Case study: a 65-residue minibinder on the helical face of a STAS/SEC14 domain

The target is a STAS/SEC14 domain-containing protein from Hydrogenimonas, and the sequence used may be one domain of it. The binder covers a mostly greasy surface built from target helices, where Phe74, Leu78, Trp95, Leu98, Met102, Trp105 and Leu106 offer aromatic rings and aliphatic side chains. Around it lie polar and charged features: Lys93 and Lys94 beside Trp95, Arg81 near Leu78, and a loop region with Lys28 and the stretch from Phe62 to Thr66. The structures and the outcomes below were all computed, from predicted models judged at the interface, and nothing was measured.

Target sequence: MQIKTSGVFIELTQADGEVYVEFTLVGKLTHEDYETFVPFIESAVKNLPPRSLNILVDMSRFEGWTLEAAWDDFKFGLEIRKDINKMAVVGDKKWEELFTKMAGWLISGKAKFFRSREDARSWLTGR

The binder meets this surface with its first helix, its second and third strands, and the loops near its two ends. Each round tried one or two swaps on the working design. A swap predicted to improve binding was kept; otherwise the working design stayed as it was.

Starting binder sequence: MKTRKEMAKEIAEEFKKDEGKDVTIIYIYDKDSDEDNPFAILLVHEDKNGEKTYYPLGAYGPLLN

A model of the two together, with the target as the first chain:
Amino acid sequence: MQIKTSGVFIELTQADGEVYVEFTLVGKLTHEDYETFVPFIESAVKNLPPRSLNILVDMSRFEGWTLEAAWDDFKFGLEIRKDINKMAVVGDKKWEELFTKMAGWLISGKAKFFRSREDARSWLTGR
Amino acid sequence: MKTRKEMAKEIAEEFKKDEGKDVTIIYIYDKDSDEDNPFAILLVHEDKNGEKTYYPLGAYGPLLN
């Protein structure tokens, strides 16, 4: 399943009782982006055990959040932090790597930083 | 072990190096947080036109077991 908004492209797949979500962030994320994609992710994990959600976030074209989107991100993160099994962040900058480390403090699973989207996918799937 | 505030300050320093942009750090506290480990942290950048961009560093809530 694919979801496209002004600031994000999302690809969601399900396999073997797990959910895989790839976020491609482009430009500035808005409240409308979150209103669009959050319900789909909530629905996908609704009846699954903790740590069934695997996330890839590609930050390479990302330019930040609006204020409302930042609040939406706080709420969304608190909602799903026990659902996250692996979170791969793709970028090329040191602050993004530290951001990934800090994100790992907030979830039950593991967060890891990658400079290659292919390497991130391999880690998420174990392939 | 690094605190949430220490990591946020390090991120802000690296953001300046990587992006060439200064950010203000906003710390949000609740009843369970302490001075060095805020409930939530937000970075704010204001451009030359007065437009603000935000970078949430997550909301930490109560400790997970």

The first round made the swap Y60N in a loop near the binder's C-terminal end. Tyr60 had rested against the target's Met102, Trp105 and Leu106. The new version came out ahead in the prediction, and Asn60 joined the working design. In the model, Asn60 hydrogen-bonds to the target's Arg81 and keeps contact with Leu106, while giving up Met102 and Trp105. A polar side chain able to pair with Arg81 may repay the lost ring contacts.

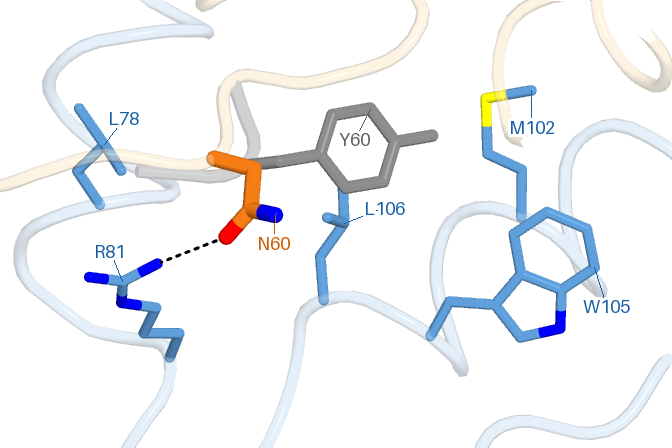
Y60N, with the old side chain in gray, the new one in orange and the target's Leu78, Arg81, Met102, Trp105 and Leu106 in blue. Throughout, dashed lines are the polar contacts of just the one model drawn; some don't hold up in repeat predictions, and the text doesn't count them.

Next came E14G, in the middle of the first helix. Glu14 lay across the target's Lys94, Trp95 and Leu98. The calculation strongly disfavored the swap, and Glu14 stayed. Gly14 has no side chain to offer and only grazes Trp95; the neighboring Glu19 also lost its salt bridge with Lys93. The likely reason is the loss of both bulk and a negative charge beside a lysine.

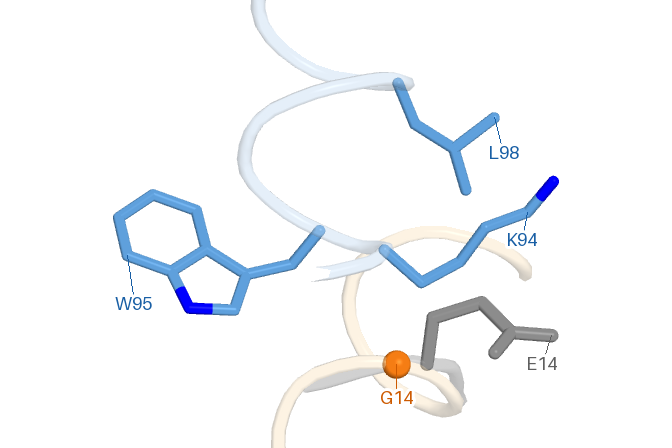
E14G beside the target's Lys94, Trp95 and Leu98.

The third round swapped T53Y on the third strand. Thr53 hydrogen-bonded to the target's Lys28 and touched Gly64. By the score, the two versions were about level, so the working design kept Thr53. Tyr53 still lies against Lys28 but without the hydrogen bond, while the binder's Glu51 forms a salt bridge with that lysine. That new charge pairing may offset what was lost.

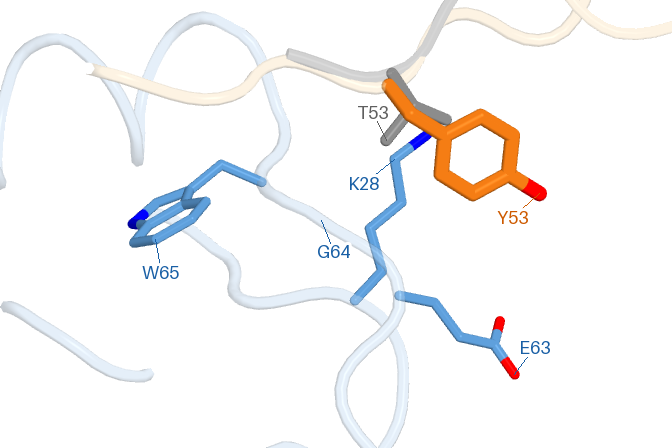
T53Y near the target's Lys28, Glu63, Gly64 and Trp65.

Two swaps were then made together, K2M/L63N, one near each end of the chain. Lys2 had touched the target's Trp105, and Leu63 had touched Leu78 and Glu79. The pair was predicted to boost binding, and both changes entered the working design. Met2 still meets Trp105, whereas Asn63 has no lasting contact with the target. An uncharged, greasy Met may suit the tryptophan better than Lys does, but the swaps were never tested apart, so neither can be given the credit.

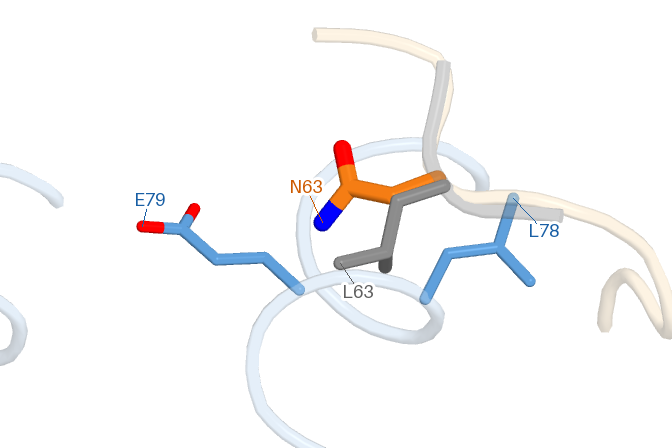
L63N, from the K2M/L63N pair, near the target's Leu78 and Glu79.

R4N followed, near the start of the first helix. Arg4 reached across the target's Trp105 and Leu106. The swap was inferior by the score, and Arg4 was retained. Asn4 touches Met102 and Trp105 but not Leu106, and contacts made by Phe39, Leu42 and Asn60 elsewhere in the binder also dropped away. Asn is much shorter than Arg, which probably leaves it covering less of this greasy patch.

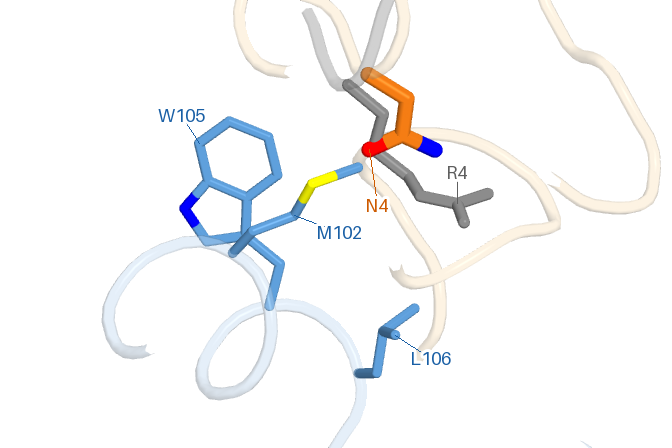
R4N against the target's Met102, Trp105 and Leu106.

The sixth round tested D18Y, toward the end of the same helix. Asp18 sat against the target's Lys93 and Trp95, and its side chain hydrogen-bonded to the backbone of Lys94 and Trp95. Binding was predicted to diminish, so Asp18 remained. Tyr18 found no stable partner on the target, and Glu19 lost its salt bridge with Lys93. A neutral ring cannot replace a negative charge beside two lysines, which probably accounts for the result.

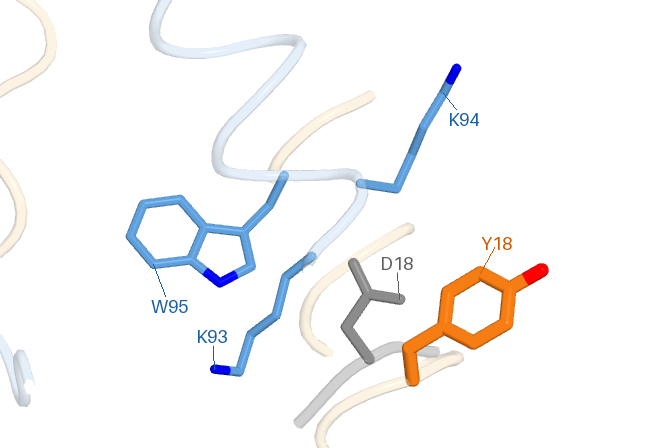
D18Y near the target's Lys93, Lys94 and Trp95.

T53A/Y54T changed two neighbors on the third strand. Thr53 held Lys28 by a hydrogen bond and touched Gly64; Tyr54 covered the target's Trp65, Thr66 and Leu67 and also paired with Trp65 backbone to backbone. This double swap fell far behind in the prediction and was dropped. Ala53 makes only faint contact with the target. Thr54 keeps the backbone pairing and touches Leu67 and Ala70, but no longer covers Trp65 or Thr66 with its side chain. Less side-chain surface is the probable cause, though the shares of the two swaps cannot be separated.

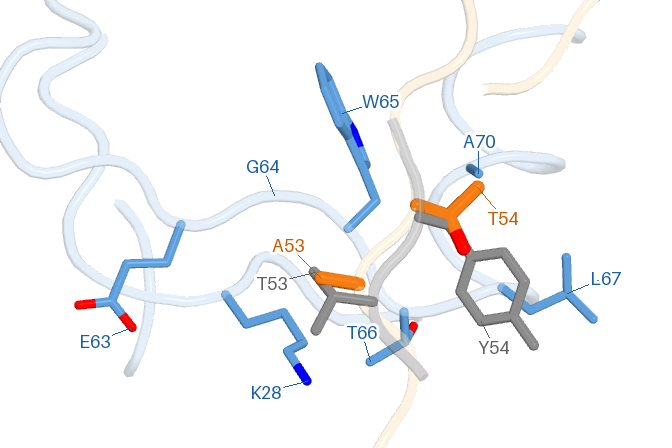
T53A/Y54T with the target's Lys28, Glu63, Gly64, Trp65, Thr66, Leu67 and Ala70.

With E10R, the first helix exchanged a negative charge for a positive one. Glu10 had touched the target's Leu98. The calculation saw essentially no difference, and Glu10 stayed in place. Arg10 still rests on Leu98, although it brings its positive charge close to the target's Lys94. The retained contact may balance that mild repulsion.

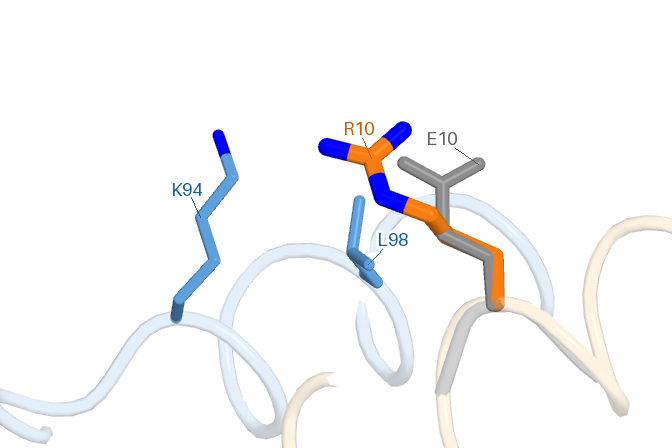
E10R near the target's Lys94 and Leu98.

A59Y put a large ring into the loop just before Asn60. Ala59 had nestled against the target's Phe74 and Leu78. The swap was disfavored by the calculation, and the working design kept Ala59. Tyr59 touches the same two residues and adds Leu106, so its own contacts do not explain the result. Elsewhere, Met2 lost Trp105, Arg4 lost Leu106 and Phe39 lost Leu78. The extra bulk may have disturbed a close fit.

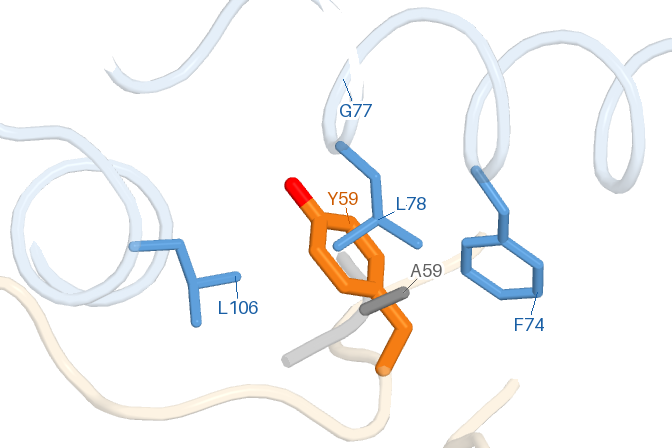
A59Y beside the target's Phe74, Gly77, Leu78 and Leu106.

F15Y altered the first helix where Phe15 lay against the target's Trp95. The result was about even by the score, and Phe15 was kept. Tyr15 also lies against Trp95. The two side chains share an aromatic ring and differ by one hydroxyl group, so similar behavior is unsurprising.

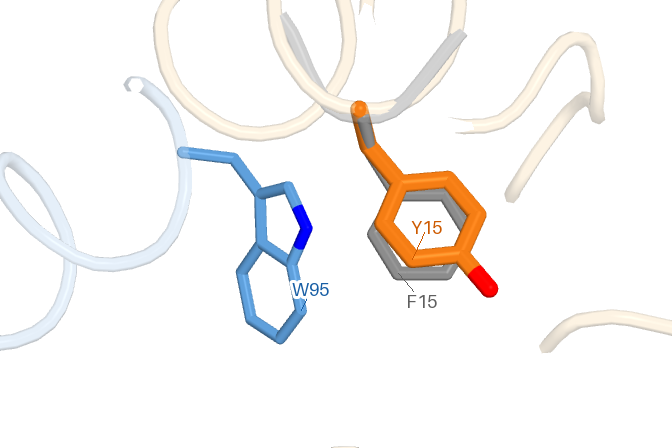
F15Y facing the target's Trp95.

I41Y fell on the second strand, between Ala40 and Leu42. Ile41 itself scarcely met the target, coming only lightly near Phe74. The swap was far inferior by the score, and Ile41 stayed. Tyr41 gained contact with the target's Met102, but Met2 lost Trp105, Arg4 lost Leu106 and Tyr55 lost Trp65. A new contact plainly did not make up for the change; the larger, more polar side chain may have upset its surroundings.

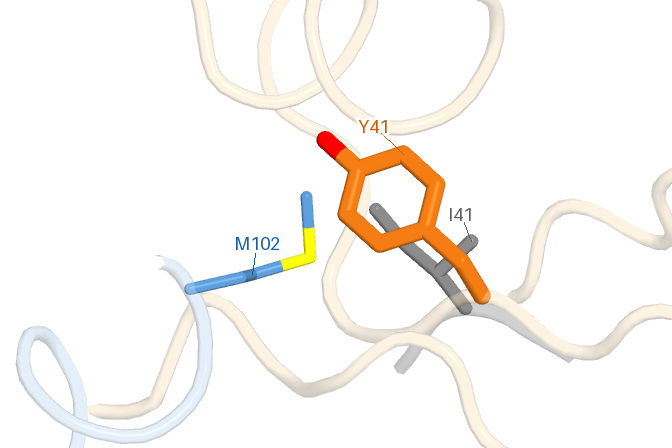
I41Y near the target's Met102.

L57F enlarged a greasy side chain on the third strand. Leu57 was lodged against the target's Phe99 and Met102. Binding was predicted to diminish sharply, and Leu57 was retained. Phe57 holds both of those contacts and adds Trp95, yet Ile11 loses Trp95 and two other binder residues lose contacts as well. The space here may simply be too tight for a ring.

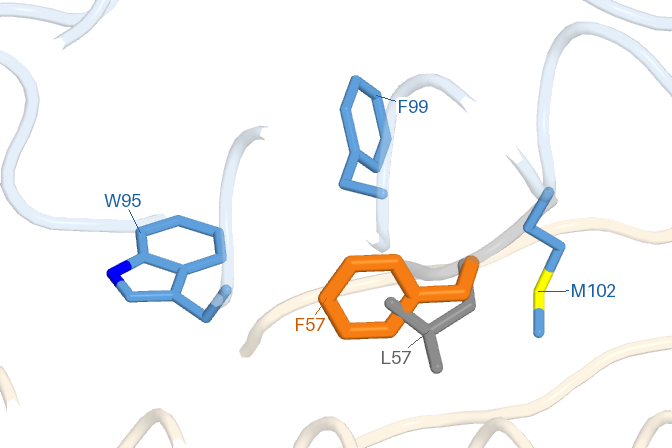
L57F among the target's Trp95, Phe99 and Met102.

The round with P56V/L64I paired a strand position with one near the C-terminus. Pro56 lay on the target's Trp65, Ala70, Asp73 and Phe74, while Leu64 had no settled contact with the target. The pair came out behind in the prediction, so neither swap was kept. Val56 loses Asp73 but holds the other three, and Ile64 still finds no partner. The poorer fit of Val56 may contribute, but the two effects were not separated.

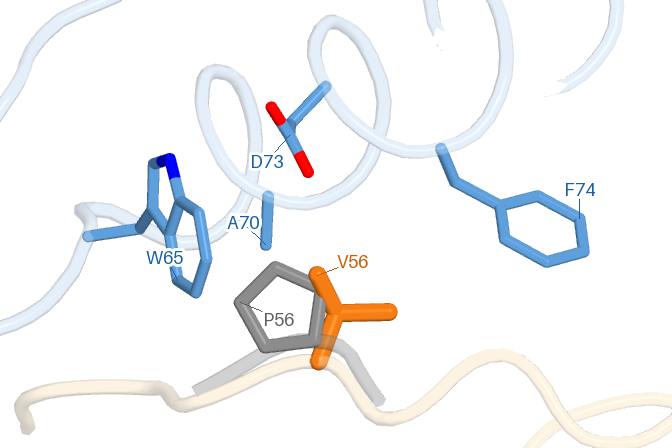
P56V, from the P56V/L64I pair, near the target's Trp65, Ala70, Asp73 and Phe74.

I11L was a subtle swap in the first helix, between side chains of equal size but different branching. Ile11 touched the target's Trp95 and Leu98. The calculation disfavored Leu11 by a wide margin, and Ile11 stayed. Leu11 keeps both contacts and adds Phe99, while Met2, Arg4 and Phe39 each lose one. The direct contacts do not explain so large a drop; a mismatch in shape is possible.

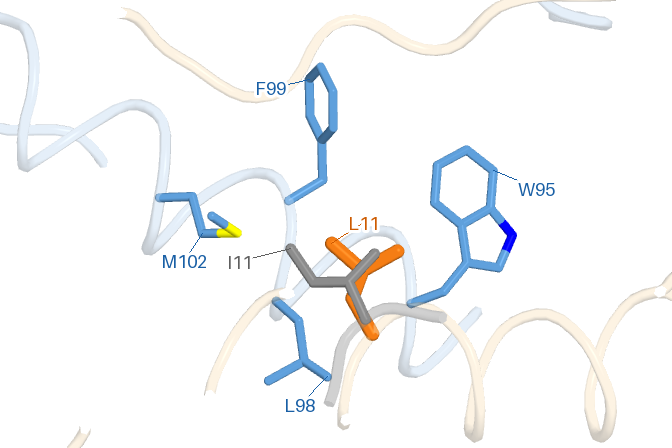
I11L with the target's Trp95, Leu98, Phe99 and Met102.

I11W/P62M returned to that position with a much larger side chain and also changed a loop residue. Ile11 again began on Trp95 and Leu98; Pro62 had no steady contact with the target. The pair was far behind in the prediction and was set aside. The model could not place the binder reliably, so its contacts cannot be read. Trp is much bulkier than Ile and may not fit, but P62M could also have played a part.

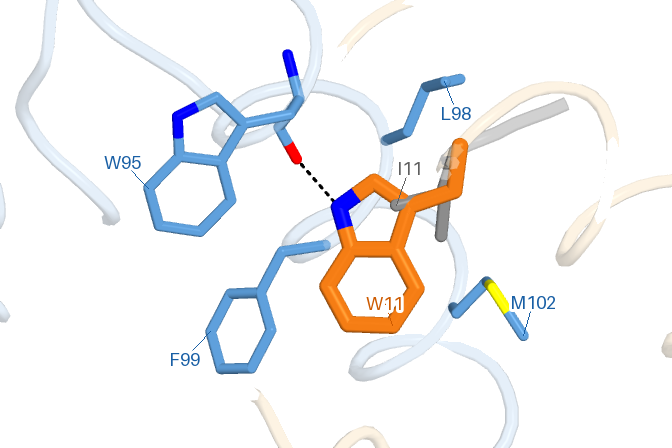
I11W, from the I11W/P62M pair, with the target's Trp95, Leu98, Phe99 and Met102.

F15L/L42A trimmed two greasy side chains at once. Phe15 lay on the target's Trp95, and Leu42 on Phe74. Together the swaps were predicted to weaken binding, and both were dropped. Leu15 still touches Trp95, but Ala42 only skims Phe74, and Tyr55 loses Phe62 and Trp65. Reduced greasy surface is a reasonable explanation, without showing which swap mattered more.

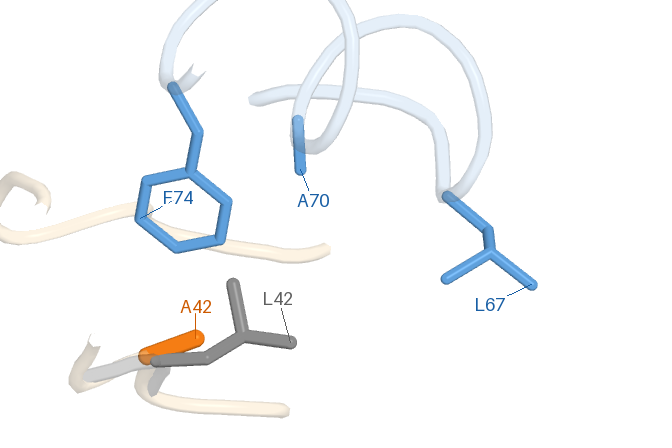
L42A, from the F15L/L42A pair, near the target's Leu67, Ala70 and Phe74.

The best design overall was therefore the starting binder carrying K2M, Y60N and L63N, which is superior to the start by the score.

Final binder sequence: MMTRKEMAKEIAEEFKKDEGKDVTIIYIYDKDSDEDNPFAILLVHEDKNGEKTYYPLGANGPNLN

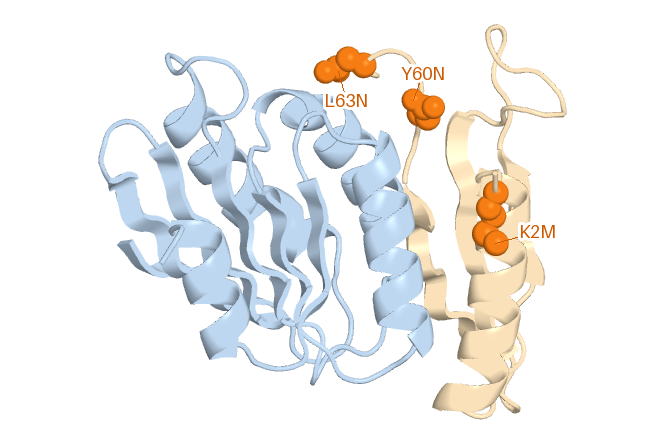
The whole complex, with the target in pale blue, the binder in pale orange and the side chains that differ from the start as orange spheres.

What the predictions favor on this target is a well-fitted greasy center with charges matched at its edge. On the binder's first helix, Ile11 faces Trp95 and Leu98, and neither Leu nor, in a paired test, Trp served in its place. Position 15 wants an aromatic ring on Trp95: Phe and Tyr were equivalent, while Leu was tried only alongside L42A. Arg4 is favored over the shorter Asn beside Trp105 and Leu106.

Near Lys93 and Lys94, the predictions favor keeping the acids Glu14 and Asp18. Charge is not decisive everywhere on this helix, since position 10 accepted Glu or Arg over Leu98.

On the strands and the following loop, size matters. Leu57 and Ala59 are preferred to larger rings, even though those rings gained contacts, and Ile41 should not become Tyr despite having little contact of its own. Position 53 tolerates Thr or Tyr near Lys28. Tyr54 and Pro56 appear worth keeping over Trp65 and its neighbors, as does Leu42 on Phe74, but each was changed only with a partner, so that advice is tentative.

At position 60, Asn, with its hydrogen bond to Arg81, is favored over Tyr. Met2 and Asn63 are favored as a pair, with their separate contributions unknown. Met7, Glu19 and Tyr55 also touch the target but were never varied. The main things to avoid are stripping side chains from the helix, losing negative charge beside the lysines, and forcing bulk into snug positions merely to add a contact.